The starting design is an antibody Fv, made of heavy (HC) and light (LC) variable domains, set against the plasmid maintenance system killer protein of Gammaproteobacteria. Every structure and binding outcome here is computed rather than measured.

Target sequence: MSYEFDDSDQRTRFDKSKHVSVSPSSMRKYHDWRRLIVDQNYSPKDAASAVGDSHYEQLKGKKFETYPIYSIRLNQTDRVTFIYPSSNSIKIINIGGHY

Starting design: VH: EVQLQESGPGLVKPSETLSLTCTVSGFSVSSYFVSWVRQPPGKGLEWLGVMKSNGRTDYNSVFKSRLTISKDNSKNQVSLKLSSVTAADTAVYYCARGGGPGATLDYWGQGTLVTVSS VL: DIVLTQSPDSLAVSLGERATINCRASESVSLFAIPLLHWFQQKPGQPPKLLIYRASNRASGIPDRFSGSGSRTDFTLTISSLQAEDVAVYYCHQNLNKTYTFGGGTKVEIK

Predicted complex (target, then binder):
Amino acid sequence: MSYEFDDSDQRTRFDKSKHVSVSPSSMRKYHDWRRLIVDQNYSPKDAASAVGDSHYEQLKGKKFETYPIYSIRLNQTDRVTFIYPSSNSIKIINIGGHY
Amino acid sequence: EVQLQESGPGLVKPSETLSLTCTVSGFSVSSYFVSWVRQPPGKGLEWLGVMKSNGRTDYNSVFKSRLTISKDNSKNQVSLKLSSVTAADTAVYYCARGGGPGATLDYWGQGTLVTVSS
Amino acid sequence: DIVLTQSPDSLAVSLGERATINCRASESVSLFAIPLLHWFQQKPGQPPKLLIYRASNRASGIPDRFSGSGSRTDFTLTISSLQAEDVAVYYCHQNLNKTYTFGGGTKVEIK
């Protein structure tokens, strides 16, 4: 089952007053992860495994607009946080930094 | 059970538009990819294009100028239009589902023969 | 576009013997470590049937005499012990990027 992917409202951090630069290699990993989901019908979890050890996890007790927050790691310091608004959609909340 | 079925006119006149519909059951076209593939008699398989679950399309560059793929989520249908046809467009036309990791063509329709003739 | 070249164009193999079909891509068909190269079997009057996906994974219901291998640009489909029902045309297929392509096909017959 494919996912509708929404990264139109992405940020580099939850706190918009702070901007954190994301390395080219981390952005490459993000785009590769996105490409597996959008173009190759991978689930976000399976795509995270395919691009390397990304520590796909649900953040305990954290929610965005009633939805549980999930994350994957791009490197030791940067991650992507996201939610599942429906069973076949994913919305990116933040790219970069640590949640 | 997953099924795909192609339908449309079996005979099309040269210079006209070939129009086919793929009706699917057992899955939603809002959640899976559907490709169109054709096979001229006695020849190999030729990929035409894909309708992705999000409504975006990709087309074989050879056919891109003449080809439109569209879908109707409410009817669970994916349609093919190929304009300005010639005898070279005579083929069996298949629709196939892109499912699972890697979006492989795991289920195919039976195919429908379209003959382009005066 | 990625051109897939199959060899041989046709192959005659005795029952119970090994059949080997090659597919060469004009450029890598891998996304990371994931080869987006697939094999289909087509018998006369039937639609193609998925046989092997992502180079080496057998589709559901496919006998273990069928195996696939290879990476990047060079791929092989092997039928370890040809059966009568394996008489068909075999196609490789790639779905990397925007334009998907098929190989030209390899016809397998009983010798």

Numbering runs sequentially along each chain, not by an antibody scheme. Binder residues carry the label HC or LC, and unlabelled residues belong to the target.

The Fv sits around a target helix and the loop that follows it. LC Leu31, LC Phe32 and LC Ile34 surround target Leu36. Target Gln40 rests against LC Leu36 and makes backbone hydrogen bonds with both CDR3 loops. Target Asp39 meets HC Phe33 and forms salt bridges with HC Lys52 and HC Arg56, while HC Ser31 and HC Ser53 reach the target's N terminus. Each new design is built on, and compared with, the best so far, called the baseline.

With HC S53T + LC L31F, the binder likely ranks below the baseline. HC Ser53 hydrogen-bonds to target Ser2, and LC Leu31 lies against Arg35 and Leu36. Both replacements add bulk, so crowding is plausible, but the variant has no reliable pose in which to check.

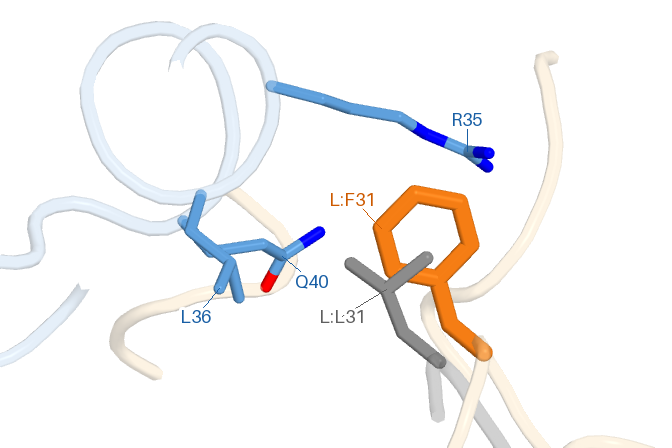
LC L31F is laid onto the earlier pose near target Arg35, Leu36 and Gln40, with the old side chain gray, the new one orange and the target residues blue. Throughout, dashed lines are the polar contacts of just the one model drawn; the discussion ignores those that don't recur across predictions.

For HC A103S + LC N95D, the predicted effect on binding is neutral, and the baseline stays. LC Asp95 keeps the backbone hydrogen bond with target Gln40, whereas HC Ser103 lets go of that residue. The pose shifts: HC Ser31 leaves the target's N terminus and joins HC Phe33 at Asn41, and LC Arg54 bonds to Tyr42. Gains and losses appear to cancel.

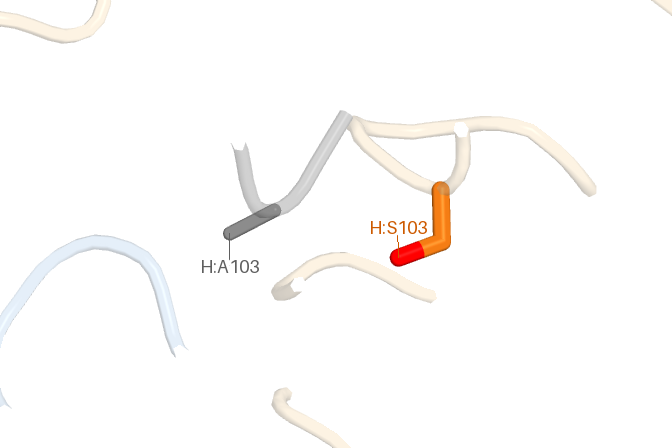
HC A103S is shown with the old binder laid onto the new pose and no target residue close enough to draw.

Let's talk about HC G102S + LC N97D. It leaves predicted binding about the same and is not kept. The hydrogen bonds from HC Gly102 to target Gln40 and from LC Asn97 to Arg35 disappear, and the aspartate forms no steady salt bridge despite its suitable charge. HC Pro101 also leaves Tyr42, though new packing of LC Phe32 on Ala50 may compensate.

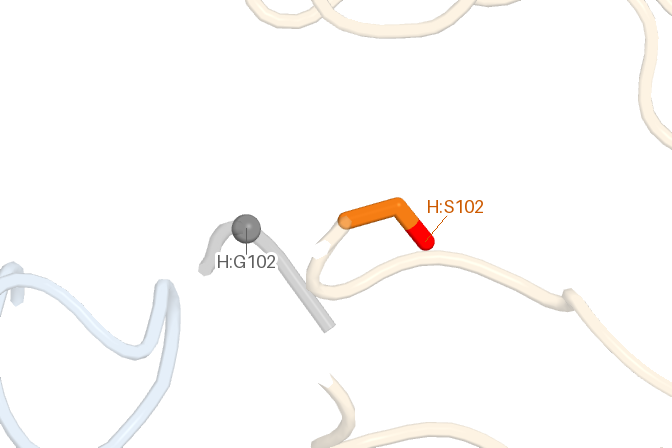
HC G102S appears with the old binder placed on the new pose, without any target residue in drawing range.

Here's the deal with HC F33P + LC L31A + LC F32H: it is expected to bind worse. The original hydrophobic side chains cover target Asp39, Arg35, Leu36, Asp32 and Val51. Smaller or more polar replacements probably give up packing, and proline may distort its loop, but the model cannot place this variant with confidence.

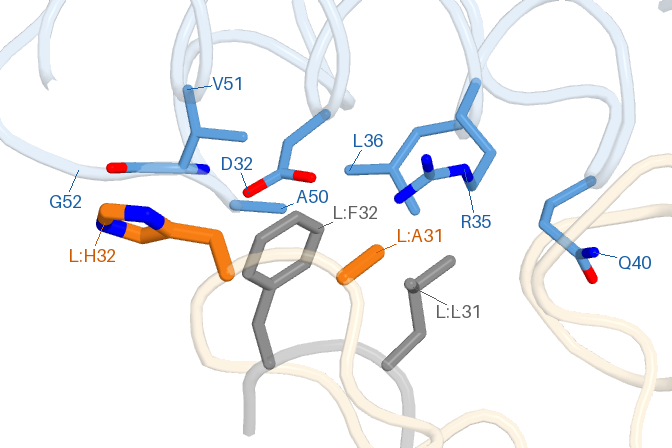
LC F32H and LC L31A are shown with target residues including Asp32, Arg35, Leu36 and Val51.

The computed annotation for HC G102S + HC A103V + LC L96Y is affinity-enhancing. LC Leu96 only grazes the target, whereas LC Tyr96 packs against Arg35 and makes a backbone hydrogen bond with it. An aromatic ring is generally a good partner for arginine's long, flat-ended side chain.

Both HC positions lose their hold on target Gln40. Elsewhere, HC Ser31 trades the target's N terminus for Asn41, HC Phe33 also reaches Asn41, and HC Arg56 gains a salt bridge with Glu4. The tyrosine is an attractive explanation, but it is not tested alone. All three replacements enter the baseline.

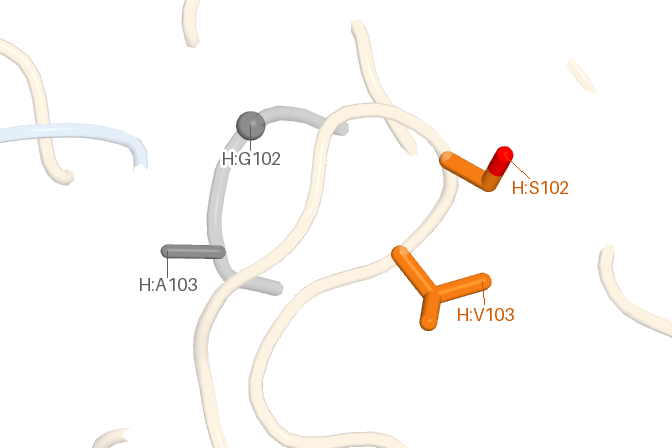
HC A103V and HC G102S are shown with the old binder laid onto the new pose and no target residue near enough to include.

With HC S53T + LC L36H, predicted affinity decreases sharply. In this baseline, HC Ser53 touches target Ser2 and hydrogen-bonds to Asn41, while LC Leu36 supports Gln40. An extra methyl group and a polar ring could each disturb a close fit, though no dependable pose shows whether they do.

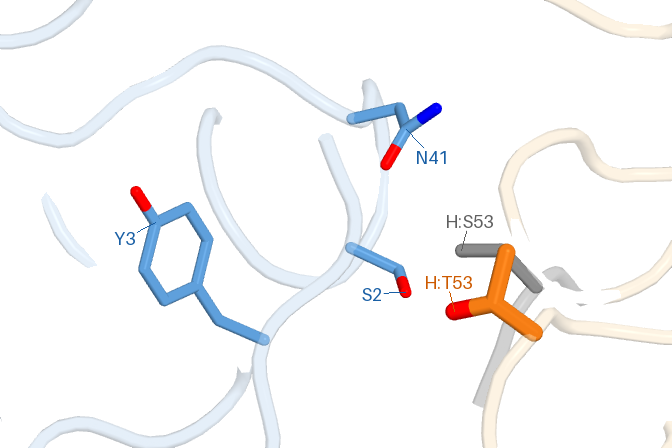
HC S53T is overlaid on the earlier pose beside target Ser2, Tyr3 and Asn41.

With HC Y32H + HC F33Y + HC G100A, the binder likely ranks far below the baseline. HC Tyr32 only brushes target Asn41, but HC Phe33 rests on Asp39 and Asn41, and HC Gly100 bonds backbone to backbone with Gln40. There may be little room here for an added hydroxyl or methyl group. The variant's own contacts are uncertain.

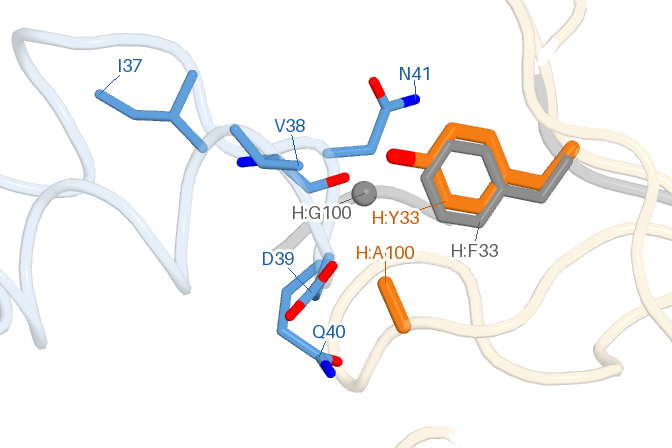
HC F33Y and HC G100A are laid onto the earlier pose alongside target Ile37 through Asn41.

For HC S31Y + LC Y96R, the predicted effect on binding is unfavorable. HC Tyr31 keeps the backbone bond with target Asn41 and adds contact with Met1. LC Arg96 also keeps its backbone bond, but exchanges aromatic packing on target Arg35 for a positive charge beside it. Repulsion is a reasonable suspect.

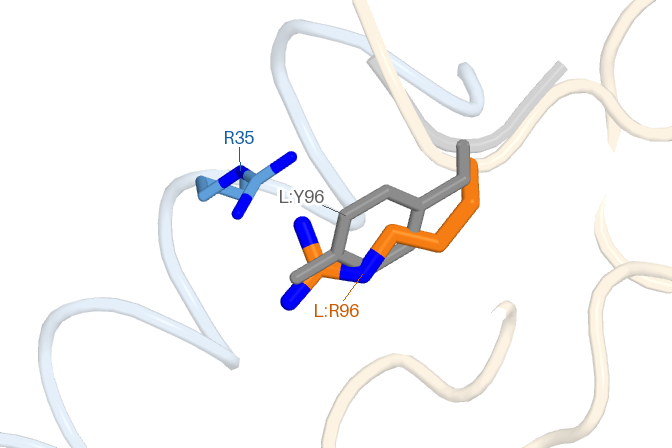
LC Y96R is shown next to target Arg35.

Let's talk about HC F33Q + LC L31F. It is predicted to hurt binding badly. Glutamine removes the ring over target Asp39 and Asn41, while phenylalanine enlarges a leucine fitted against Asp32, Arg35 and Leu36. With no trustworthy pose, lost packing and crowding both remain possible.

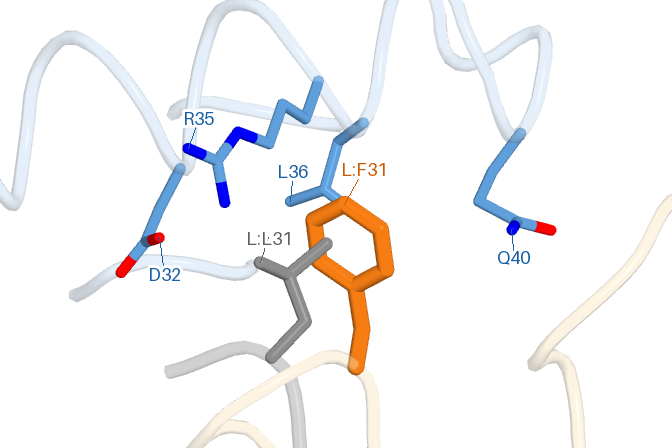
LC L31F is shown among target Asp32, Arg35, Leu36 and Gln40.

Here's the deal with HC F33W: it is expected to bind far worse. This single replacement isolates the position over target Asp39 and Asn41. The new geometry is unresolved, but an aromatic side chain is apparently not enough, and the larger indole may fit poorly.

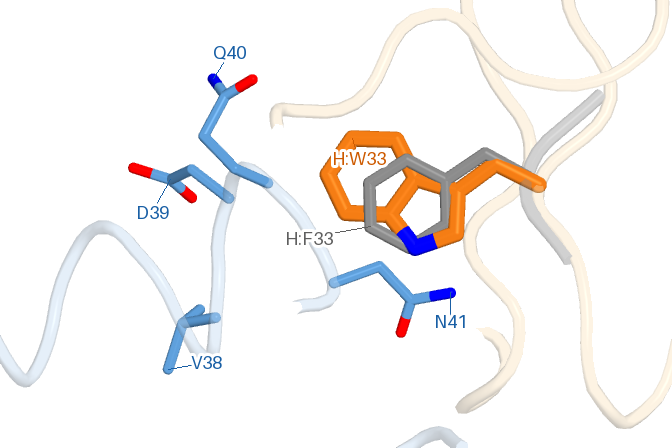
HC F33W is placed on the earlier pose near target Val38, Asp39, Gln40 and Asn41.

The computed annotation for HC F33N + HC N54H is strongly affinity-reducing. HC Asn54 merely skims target Ser2, Tyr3 and Glu4, so it has little contact to lose. Exchanging the well-seated HC Phe33 for a small amide seems the likelier cause, although the model settles on no clear arrangement.

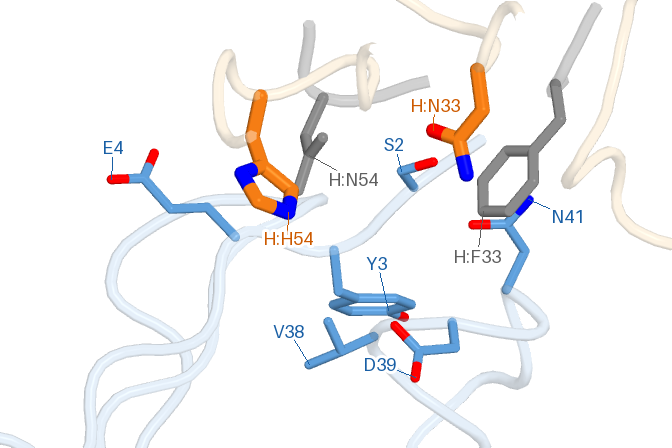
HC N54H and HC F33N are shown with target Ser2, Tyr3, Glu4, Val38, Asp39 and Asn41.

With LC F32A, predicted affinity increases, and the replacement joins the baseline. LC Phe32 touches target Asp32 and Val51, while alanine keeps only the Val51 contact. Perhaps the ring shields the charged aspartate from water without offering a hydrogen bond, whereas a methyl group suffices for the valine. A contact is not necessarily a benefit.

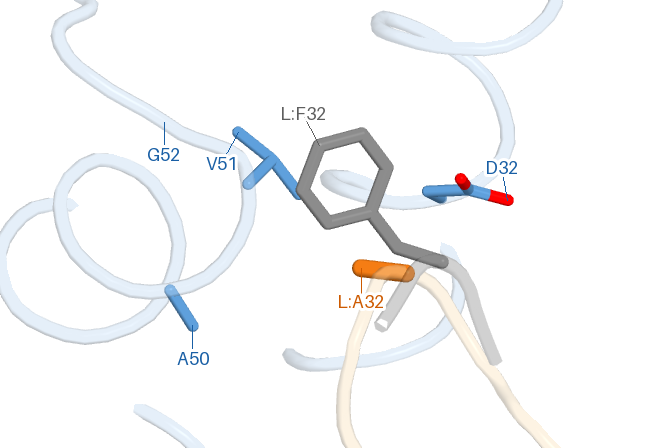
LC F32A is shown near target Asp32, Ala50, Val51 and Gly52.

With HC F33Y, the binder likely ranks below the baseline. Tyrosine keeps the packing on target Asn41 but loses it on Asp39. The only chemical difference is a hydroxyl group, which may push the ring out of its seat.

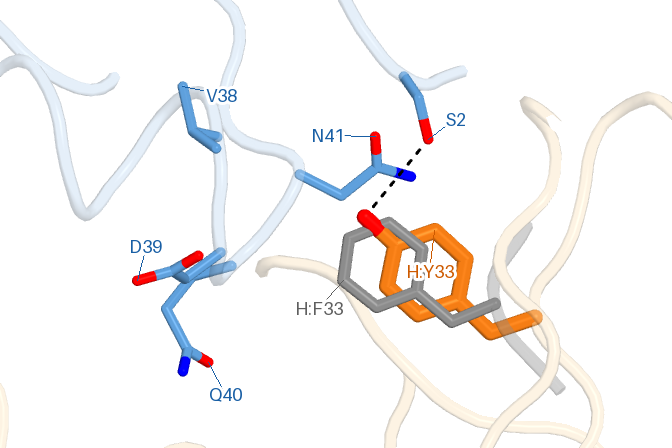
HC F33Y is shown with target Ser2 and Val38 through Asn41.

For HC N54M + HC T104I, the predicted effect on binding is favorable, and both are carried forward. Where HC Asn54 hardly reaches the target, the longer, flexible methionine lies against Ser2 and Glu4. HC Ser31 also regains a backbone hydrogen bond with Ser2. HC position 104 has no steady target contact before or after, so any contribution from it is probably indirect.

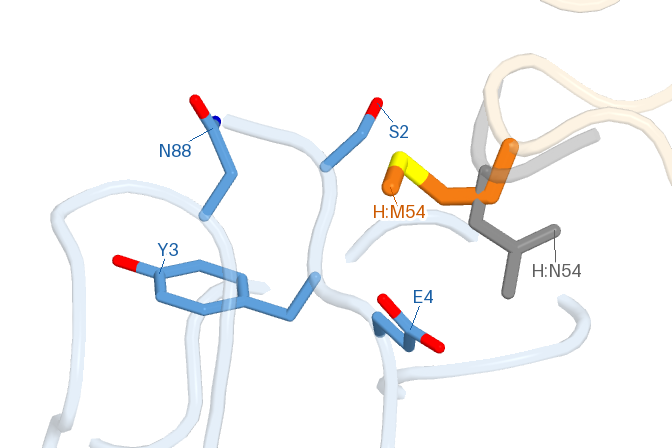
HC N54M is shown beside target Ser2, Tyr3, Glu4 and Asn88.

Let's talk about HC M54Y + LC A33L + LC L36Y. It is predicted to hurt binding severely. HC Tyr54 keeps target Glu4 but trades Ser2 for Tyr3, LC Leu33 loses the alanine's faint touch on Ala50, and LC Tyr36 still meets Gln40. Unchanged residues suffer too: HC Phe33 leaves Asp39, and LC Ile34 leaves target Leu36 and Tyr42. The combined bulk may wedge the surfaces apart.

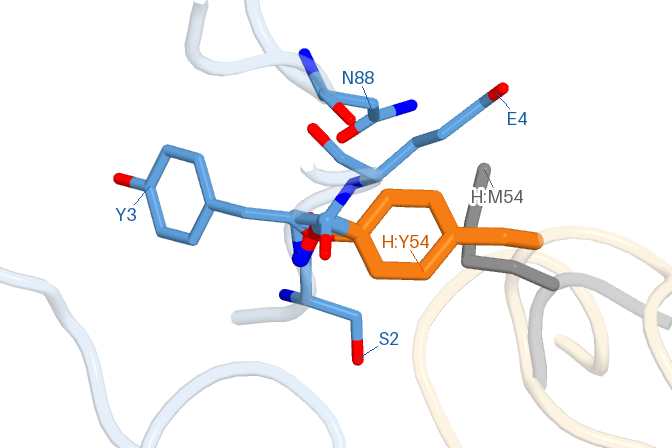
HC M54Y is shown with target Ser2, Tyr3, Glu4 and Asn88.

Here's the deal with HC F33W on the present baseline: it is again expected to bind worse. Tryptophan stays on target Asp39 and hydrogen-bonds to Ser2, but gives up Asn41. Although HC Met54 gains contact with Asn88, HC Ser31 loses its backbone bonds with Ser2 and Asn41. The larger ring seems to be accommodated at its neighbor's expense.

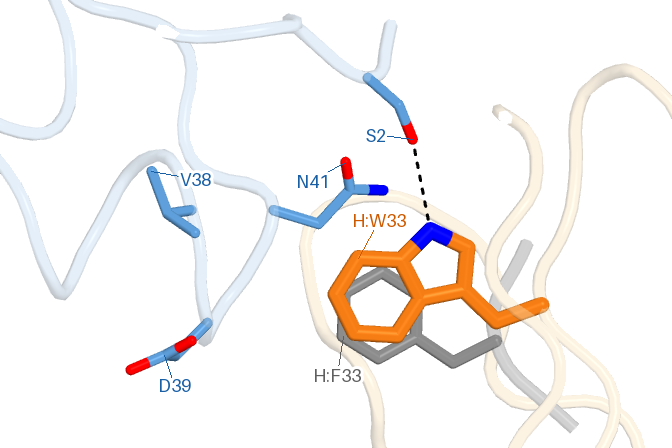
HC F33W is shown near target Ser2, Val38, Asp39 and Asn41.

The computed annotation for LC L31F + LC K98M + LC Y100Q is strongly affinity-reducing. LC Phe31 touches the same target residues as the leucine. LC Met98, being uncharged, loses the lysine's salt bridge with Asp39, and LC Gln100 loses a marginal contact there. LC Tyr96 also stops packing on Arg35. The missing charge pair plausibly matters, but the three effects cannot be separated.

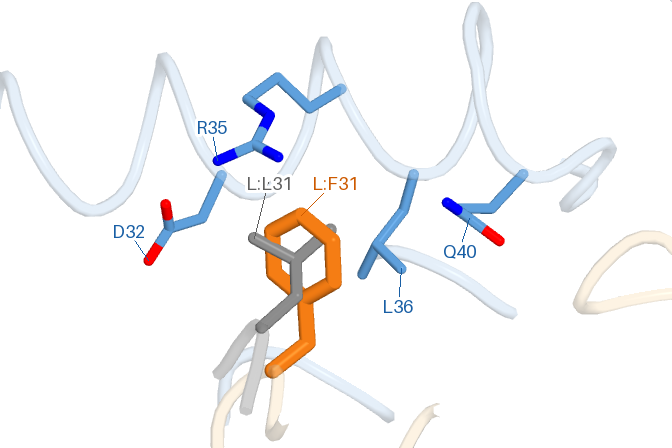
LC L31F is shown against target Asp32, Arg35, Leu36 and Gln40.

The best design overall carries HC N54M + HC G102S + HC A103V + HC T104I + LC F32A + LC L96Y. It is predicted to bind far better than the start, with moderate confidence in the modelled interface.

Final design: VH: EVQLQESGPGLVKPSETLSLTCTVSGFSVSSYFVSWVRQPPGKGLEWLGVMKSMGRTDYNSVFKSRLTISKDNSKNQVSLKLSSVTAADTAVYYCARGGGPSVILDYWGQGTLVTVSS VL: DIVLTQSPDSLAVSLGERATINCRASESVSLAAIPLLHWFQQKPGQPPKLLIYRASNRASGIPDRFSGSGSRTDFTLTISSLQAEDVAVYYCHQNYNKTYTFGGGTKVEIK

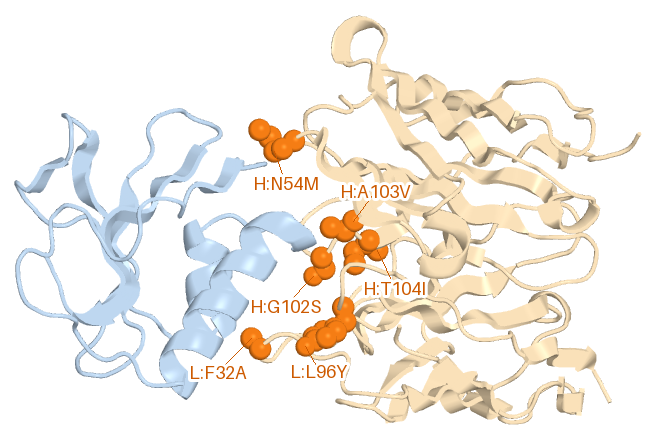
The whole final complex is shown with the target pale blue, the binder pale orange and the side chains that differ from the start as orange spheres.

The predictions favor a binder centered on target Arg35 through Tyr42. Around Asp39, they favor positive partners, HC Lys52 and LC Lys98, although HC Asp58 remains a nearby like charge. They also favor phenylalanine at HC position 33, spanning Asp39 and Asn41, where tyrosine and tryptophan each do worse on their own. Aliphatic side chains, LC Leu31, LC Ile34 and LC Leu36, cover target Leu36, Gln40 and Tyr42, and the small LC Ala32 is preferred to phenylalanine beside Val51.

On the weaker evidence of combined replacements, the predictions favor aromatic LC Tyr96 against target Arg35, and small HC Ser53 with flexible HC Met54 at the target's N terminus. They argue against a positive charge beside Arg35, the loss of a lysine partner for Asp39, and rings in place of LC Leu31 or LC Leu36.